Student: The target is a cupin domain-containing protein from Chitinophagaceae.

Target sequence: MSNFITLDKLKTKDALEGATVSFFQTDYQTVGYTVMKAGAEVPLHQHPQEAIDIVLEGMLQMTIGESTGILIRGMTSFVPSNVPHTAKAITDCKVITILHPQRKI

Starting nanobody, numbered sequentially: QVQLQESGGGLVQAGGSLRLSCAASGNGFRISSMGWYRQAPGKEREFVAGINRGGNTYYADSVKGRFTISRDNAKNTVYLQMNSLKPEDTAVYYCAVVAARRSNRYAPRLYWGQGTQVTVSS

This is the structural model for those sequences.
């Protein structure tokens, strides 16, 4: 794997209606890149990986446990292990997600 | 407030099936994502399945292929069809929904049902 990665050149996969995901992995982490159209919603779920979400573009609404926030460019969320969460794109969004430990692909 | 009414739990033999239902109600609320969680005695609550308003689903690995989540948006009701049940599926099953007041659509909250017992005998 190259040490220099262009997110928009990664192979994309459909994640859900209105959203695509691409990712790369290191030995310890999965780095995801999600492109969402306005109105796209990530279903309520949880996973054992901790997640850091970084908004590159747009306005993203997240509900994490008992907290809700709206994130714009440069804002970041932290999702602890096995905490219920969901997200909704208020506008078109581009989001980086860092997962630790790495997710099985 | 959002009120959740769960039903369909019970006692079943291994290999059997059950269908859980959860109706969400609340004047002035919009229900978005819905899901099911479960908690066995002595364990932390774990995710089972989730579904967004458009019908996109997400499943825990332990139930994939055996359980099917679905929803009826007109009734604000989520279902969990549980097939090929195993003793390790024994737990209290909780309905969970994400909802916001229509007057404050950017402040959704997570709401939990009271739970319904599912017991799978070996």
């Amino acid at each position: 794997m190259s040490n220099f990665i262009t997110l928009d050149k990664l192979k994309t996969k459909d994640a859900l209606e209105g959203a695509t995901v691409s990712f790369f992995q290191t030995d310890y982490q999965t780095v995801g890149y999600t492109v969402m159209k306005a109105g796209a919603e990530v279903p309520l779920h949880q996973h054992p990986q901790e997640a850091i979400d970084i908004v590159l573009e747009g306005m993203l609404q997240m509900t994490i446990g008992e907290s809700t926030g709206i994130l714009i460019r440069g804002m970041t969320s932290f999702v602890p292990s096995n905490v219920p969460h969901t997200a909704k794109a208020i506008t078109d969004c581009k989001v980086i997600t860092i997962l630790h430990p790495q997710r099985k692909i | 407030q959002v009120q959740l009414q769960e039903s369909g739990g019970g006692l079943v033999q291994a290999g059997g099936s059950l269908r859980l239902s959860c109706a969400a109600s609340g004047n002035g609320f919009r229900i978005s994502s819905m899901g099911w969680y479960r908690q066995a005695p002595g364990k932390e609550r774990e995710f089972v399945a989730g579904i967004n308003r458009g019908g996109n689903t997400y499943y825990a690995d332990s139930v994939k292929g055996r359980f099917t989540i679905s929803r009826d948006n007109a009734k604000n009701t989520v279902y969990l069809q549980m097939n090929s049940l195993k003793p390790e599926d024994t737990a209290v099953y909780y309905c969970a929904v994400v909802a916001a007041r229509r007057s404050n659509r950017y402040a959704p909250r997570l709401y939990w049902g009271q739970g319904t017992q599912v017991t799978v005998s070996s």

Tutor: The structures and binding effects here are model predictions, so experiments might show something different.

Student: How would you characterise binding with I51L, V98T, Y106F and P108G together?

Tutor: It is predicted to be greatly impaired. In the starting design, our reference, the binder's CDR3 rests Val98 on target Leu44 and Thr86, Tyr106 on Ile70 and Ile90, and Pro108 on Gln61 and Thr68. Ile51 in CDR2 only grazes target Pro43. The variant has no reliable pose, and no single mutation can be blamed.

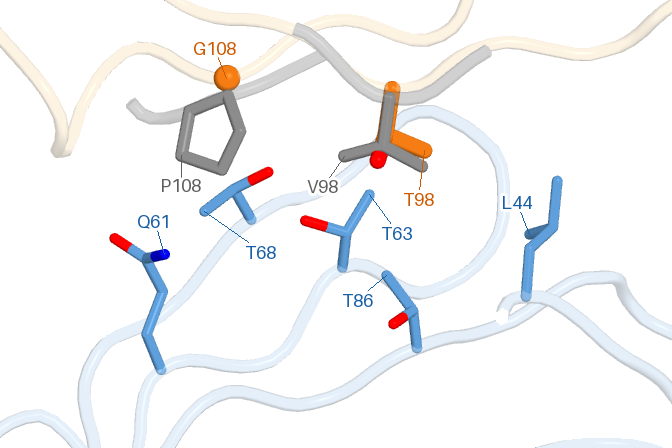
P108G and V98T overlaid on the reference pose near Leu44, Gln61, Thr68 and Thr86, with old side chains gray, new ones orange and target residues blue. In every panel, a dashed line is a polar contact in that particular model; a bond that most other predictions lack is treated as absent in the text.

Student: Does I51Y alone enhance binding?

Tutor: No, predicted binding falls sharply, and the nanobody cannot be placed with confidence. Ile51 hardly meets target Pro43, so lost contact explains little. This position usually faces the nanobody's core, where a bulky tyrosine might distort CDR2.

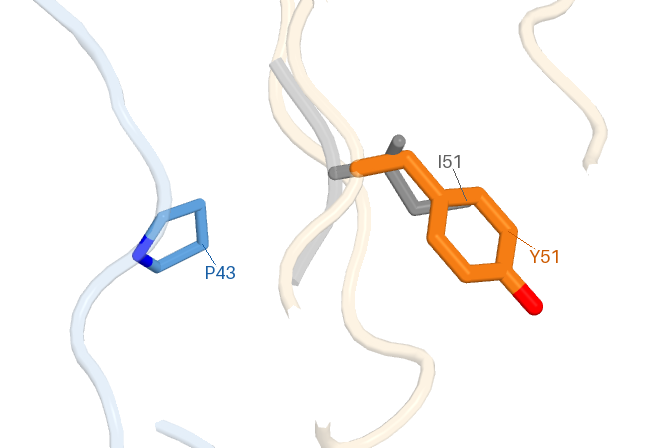
I51Y overlaid on the reference pose beside target Pro43.

Student: Would V98A hurt the binder's grip?

Tutor: Yes, it is expected to weaken it greatly. Valine sits against target Leu44 and Thr86, whereas alanine only brushes Thr86. Binder Tyr106 also loses target Ile70. Removing valine's methyl groups probably leaves a gap in the hydrophobic packing.

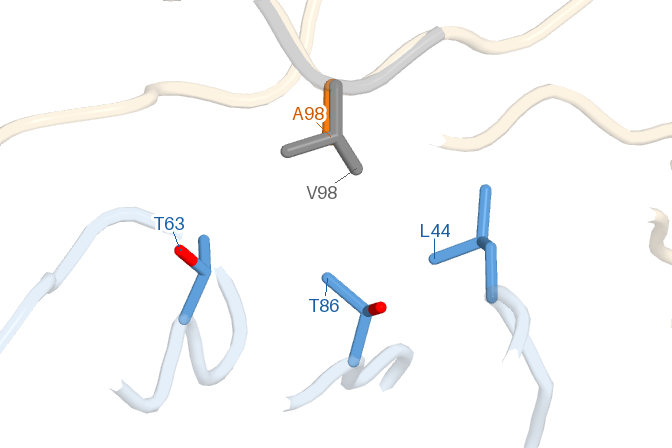
V98A with target Leu44, Thr63 and Thr86.

Student: Could N52Y, N56R, Y58L and Y106E give a tighter hold?

Tutor: No, the modelled hold is far looser, with no dependable pose. In the reference's CDR2, Asn52 hydrogen-bonds to the backbone of target Glu41 and lies against Pro43, Asn56 touches Leu16, and Tyr58 meets His45. Those contacts are all at risk, and Glu106 would bring charge to the target's nonpolar Ile70 and Ile90. The effects cannot be separated.

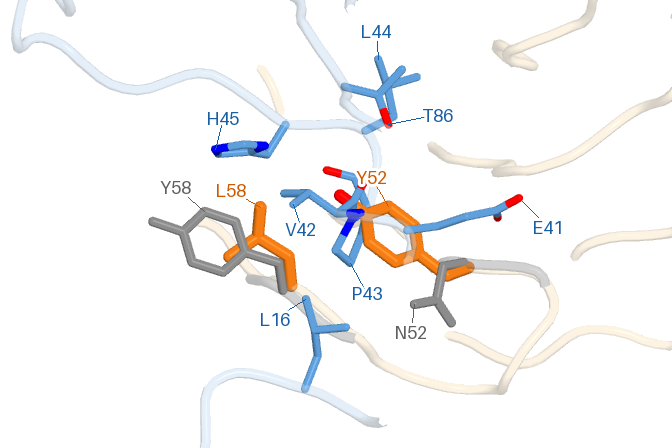
N52Y and Y58L overlaid on the reference pose near target Glu41, Pro43 and His45.

Student: What is the binding outcome of L110I?

Tutor: Predicted binding improves. In CDR3, Ile110 keeps leucine's contacts with target Leu44 and Pro84 and adds Thr63. Framework Tyr37 also gains a hydrogen bond to the backbone of target His45. Branching nearer the backbone seems to fit this patch better while keeping it hydrophobic. This variant becomes the reference.

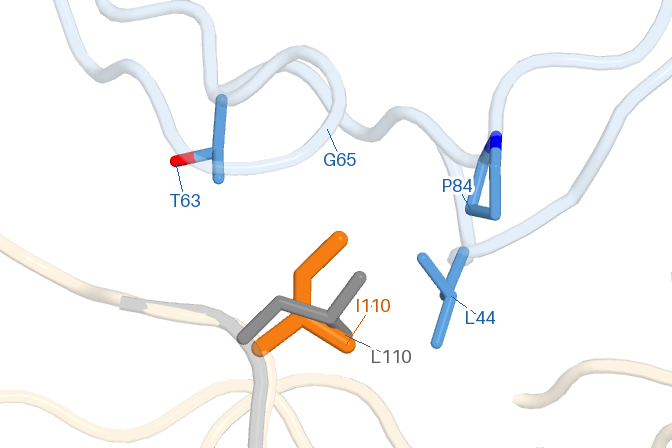
L110I with target Leu44, Thr63, Gly65 and Pro84.

Student: Does combining N56S, S103D, R105K and P108R enhance binding?

Tutor: Yes, the model predicts stronger binding. Arg108 keeps proline's contact with target Gln61 and its backbone hydrogen bond to Thr68. It adds a salt bridge to Glu41, a hydrogen bond to Gln61, packing against Lys88 and a backbone hydrogen bond to Thr63. Binder Tyr106 gains a backbone hydrogen bond to Gln61 too.

Ser56 retains asparagine's hydrogen bond to the backbone of target Glu17 but loses Leu16. Position 103 makes no lasting contact either way, and 105 still just skims Gln61. Arginine looks the likeliest contributor, though this variant cannot isolate it. All four mutations enter the reference.

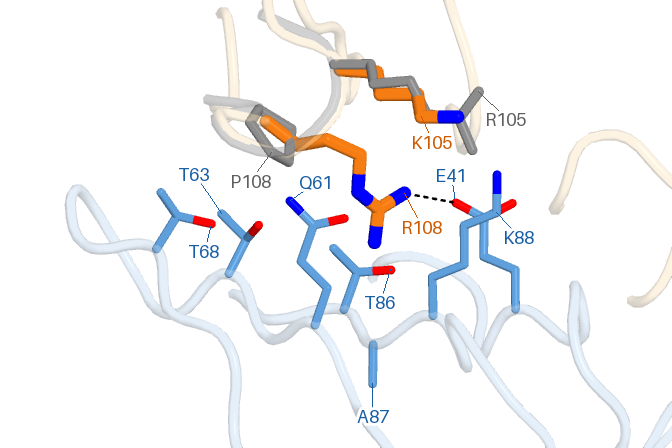
P108R and R105K with target Glu41, Gln61, Thr63, Thr68 and Lys88.

Student: Would F29Y hurt the grip?

Tutor: No, it is predicted to improve it. Neither residue at this CDR1 position stays in touch with the target, and binder Tyr106 loses its backbone hydrogen bond to Gln61, so the contacts do not explain the gain. Tyr29 joins the reference.

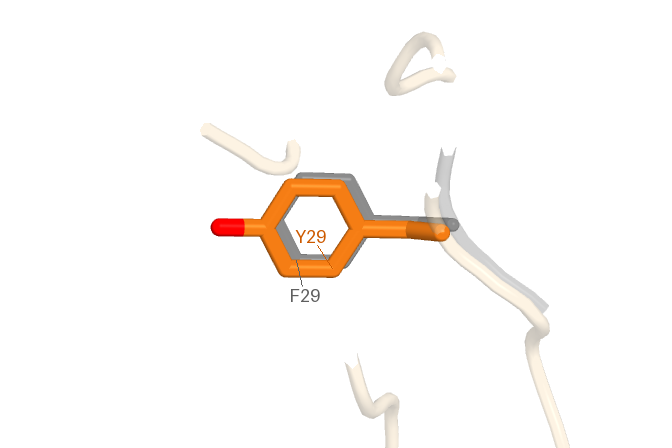
F29Y, with no target residue near enough to be drawn.

Student: Could R108P give a tighter hold?

Tutor: No, a much looser one is predicted. Proline keeps target Gln61 and Thr68 but gives up the Glu41 salt bridge, the Lys88 packing and the hydrogen bonds to Gln61 and Thr63. Binder Tyr106 also leaves Ile90. New contacts from binder Ala107 to target Thr68, and a salt bridge from binder Arg109 to target Glu66, do not compensate. This reversal shows that arginine itself matters in the reference.

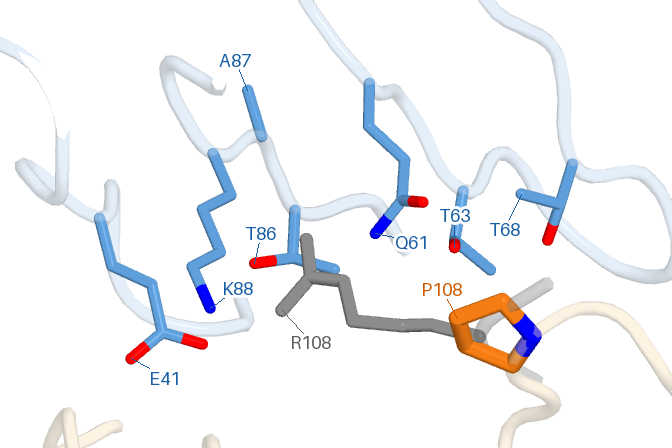
R108P with target Glu41, Gln61, Thr63, Thr68 and Lys88.

Student: How would you characterise R108Y?

Tutor: Computed binding is severely impaired. Tyrosine keeps only the packing against target Gln61 and the backbone hydrogen bond to Thr68, and binder Ser33 loses target Pro43. Since neither proline nor tyrosine substitutes, the site appears to want arginine's reach and positive charge for Glu41, which bulk cannot supply.

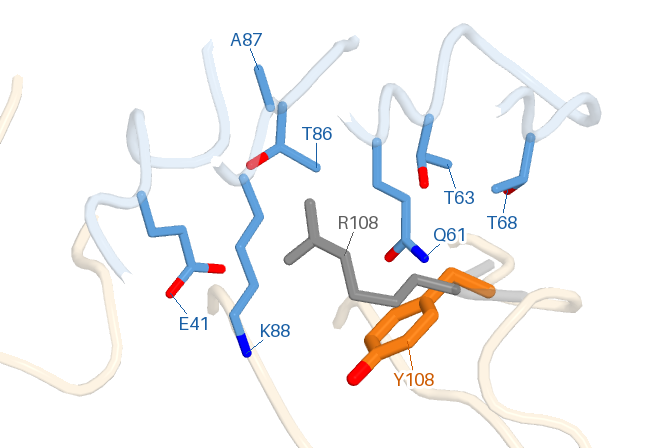
R108Y with target Glu41, Gln61, Thr68 and Lys88.

Student: Does S33D enhance binding?

Tutor: No, predicted binding drops steeply, and the pose becomes uncertain. Ser33 in CDR1 nestles against target Pro43 and Leu44, hydrogen-bonding to Leu44's backbone and, through its own backbone, to Glu41. Aspartate is probably too large and too costly to bury there, and Glu41 may repel it.

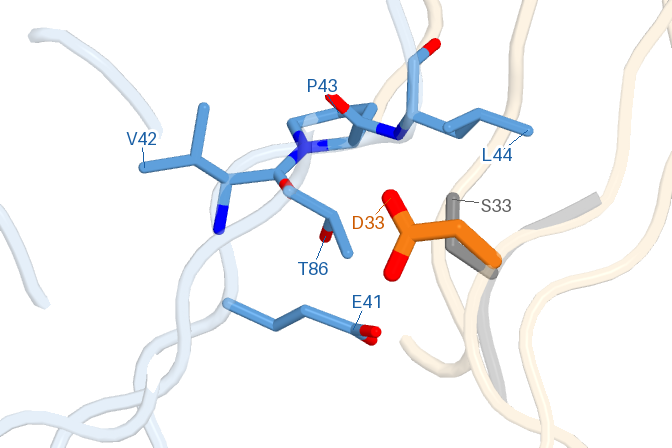
S33D overlaid on the reference pose near target Glu41, Pro43 and Leu44.

Student: Would I110Y hurt the grip?

Tutor: Yes, it should weaken it greatly, according to the model. The reference's Ile110 fits among target Leu44, Thr63, Gly65 and Pro84, while tyrosine yields no trustworthy pose. A space that accepts leucine and prefers isoleucine is probably too tight for an aromatic ring.

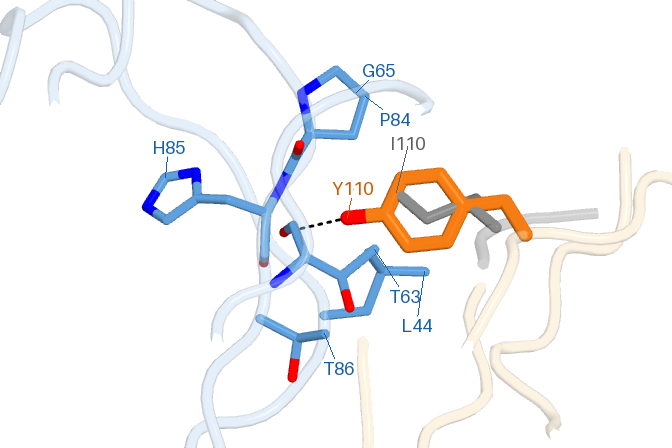
I110Y with target Leu44, Thr63, Gly65 and Pro84.

Student: Could G50Y, N52P, S56N and Y106V tighten the hold?

Tutor: No, the expected hold is far looser, with no settled pose. Binder Gly50 lies just off target Pro43 and Leu44, where tyrosine may not fit. Pro52 cannot donate asparagine's hydrogen bond to Glu41, and Val106 offers Ile70 and Ile90 less surface. Ser56 only skirts target Leu16, Glu17 and Pro43, and asparagine was tolerated there earlier. Individual blame stays uncertain.

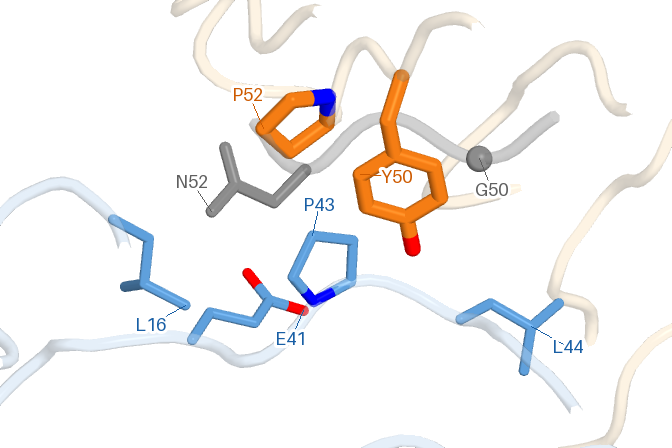
G50Y and N52P with target Leu16, Glu41, Pro43 and Leu44.

Student: What is the outcome of S33I, G50E, Y106F and I110Q?

Tutor: Predicted binding is heavily impaired, and no clear pose emerges. Ile33 lacks serine's hydrogen-bonding hydroxyl, while Glu50 and Gln110 would put polar groups near target Leu44. Phe106 keeps a ring for target Ile70 and Ile90 and looks milder, but its own effect is unknown.

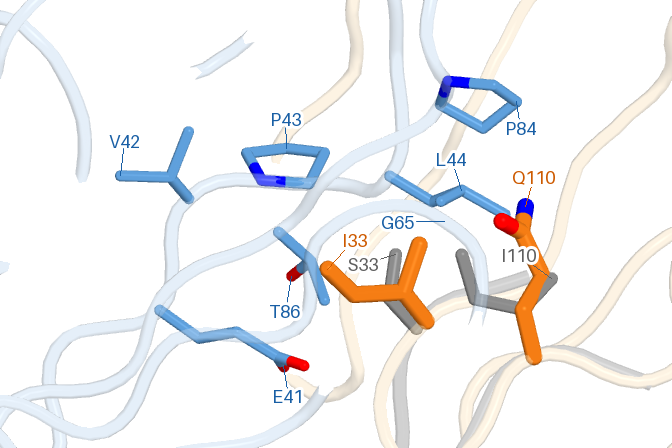
S33I and I110Q overlaid on the reference pose near target Glu41, Leu44 and Pro84.

Student: Does the variant with I51F, S56M, V98Q and R108S enhance binding?

Tutor: No, modelled binding is much weaker, without a credible pose. Ser108 cannot form the salt bridge to target Glu41, and Gln98 makes the contact with Leu44 and Thr86 polar. Phe51 and Met56 add bulk where contact was marginal. Any of these could contribute.

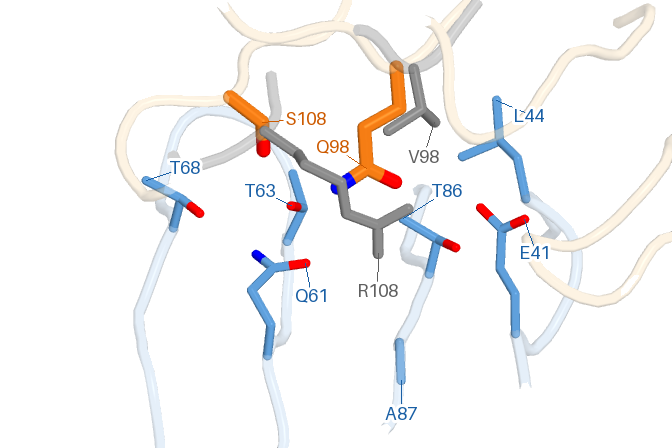
R108S and V98Q overlaid on the reference pose near target Glu41, Leu44, Gln61 and Thr86.

Student: Would S33K hurt the grip?

Tutor: Yes, a large weakening is predicted, with the pose left undetermined. Lysine might seem a partner for target Glu41, but it removes the hydroxyl that bonds to Leu44's backbone. With both charges faring badly, this spot probably needs something small and neutral.

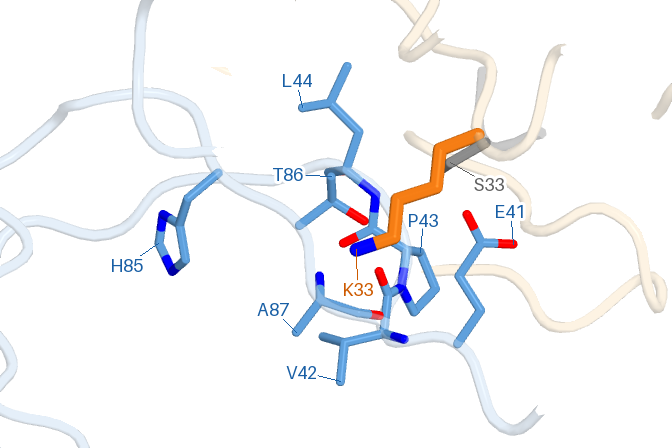
S33K overlaid on the reference pose near target Glu41, Pro43 and Leu44.

Student: Could R30P give a tighter hold?

Tutor: No, the computed hold is much looser. Arg30 in CDR1 started near the like-charged target Lys88, but has no persistent contact in the reference, and neither does proline. Elsewhere, binder Tyr106 regains its backbone hydrogen bond to Gln61 but loses Ile90, and Arg108 loses its backbone bond to Thr63. Proline may reshape CDR1 and indirectly disturb CDR3.

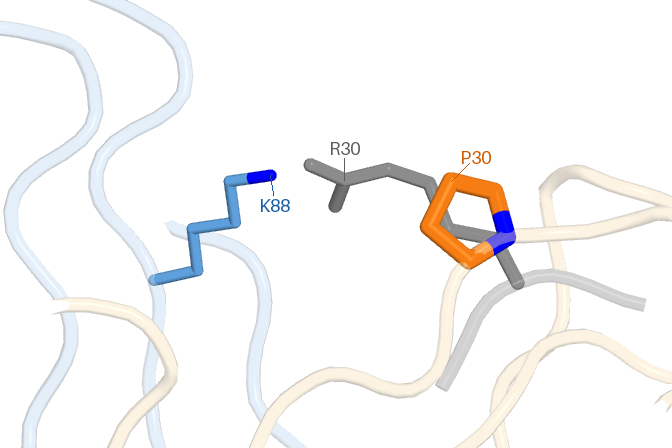
R30P with target Lys88.

Student: How would you characterise S32A, S33N, G54A and Y58G together?

Tutor: Predicted binding is greatly impaired, and the placement is unreliable. Ala32 cannot make serine's hydrogen bond to target Glu41, and Asn33 enlarges a snug residue. Gly58 removes the ring lying on target Val42, Pro43 and His45, while Ala54 adds a methyl near Glu17. Their shares cannot be told apart.

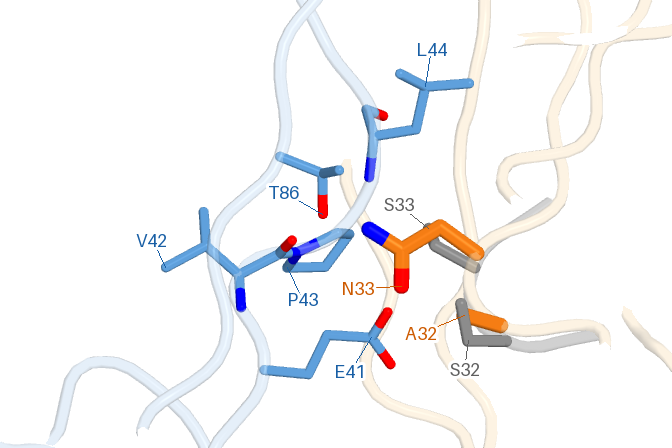
S33N and S32A overlaid on the reference pose near target Glu41, Pro43 and Leu44.

Student: Which design is best overall?

Tutor: The reference carrying F29Y, N56S, S103D, R105K, P108R and L110I. It has a confidently modelled interface and is predicted to bind far better than the start.

Its sequence is: QVQLQESGGGLVQAGGSLRLSCAASGNGYRISSMGWYRQAPGKEREFVAGINRGGSTYYADSVKGRFTISRDNAKNTVYLQMNSLKPEDTAVYYCAVVAARRDNKYARRIYWGQGTQVTVSS

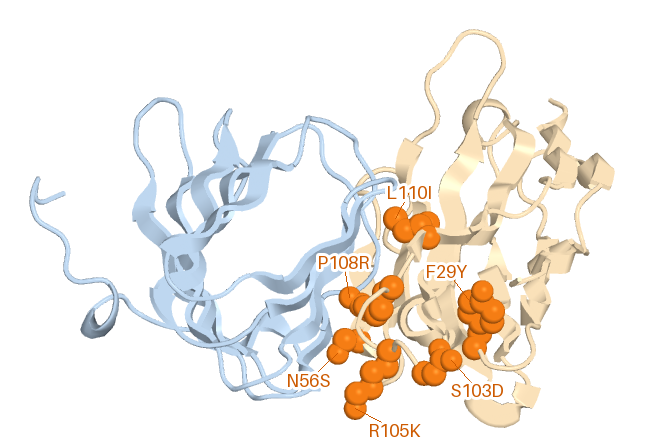
The final complex, with the target pale blue, the binder pale orange and side chains that differ from the start as orange spheres.

Student: So what does this target want from a binder?

Tutor: The predictions favor compact hydrophobic side chains around target Leu44, Pro84 and Thr86, namely valine at binder position 98 and isoleucine at 110. They favor arginine at 108, reaching target Glu41 and Gln61, and a small serine at 33, bonding to Leu44's backbone.

Binder Ser32 and Asn52 also hydrogen-bond to Glu41. Aromatics complete the interface, with Tyr37, Phe47, Tyr58 and Trp112 covering the target's Val42 to Gln46 stretch and Pro84, and Tyr106 covering Ile70 and Ile90. None of these supporting residues was varied alone, so their requirements are less certain.

The predictions argue against charge at 33, tyrosine at 51 or 110, shrinking Val98, replacing Arg108 and proline at 30. They favor tyrosine at 29, so even positions without direct contact deserve attention.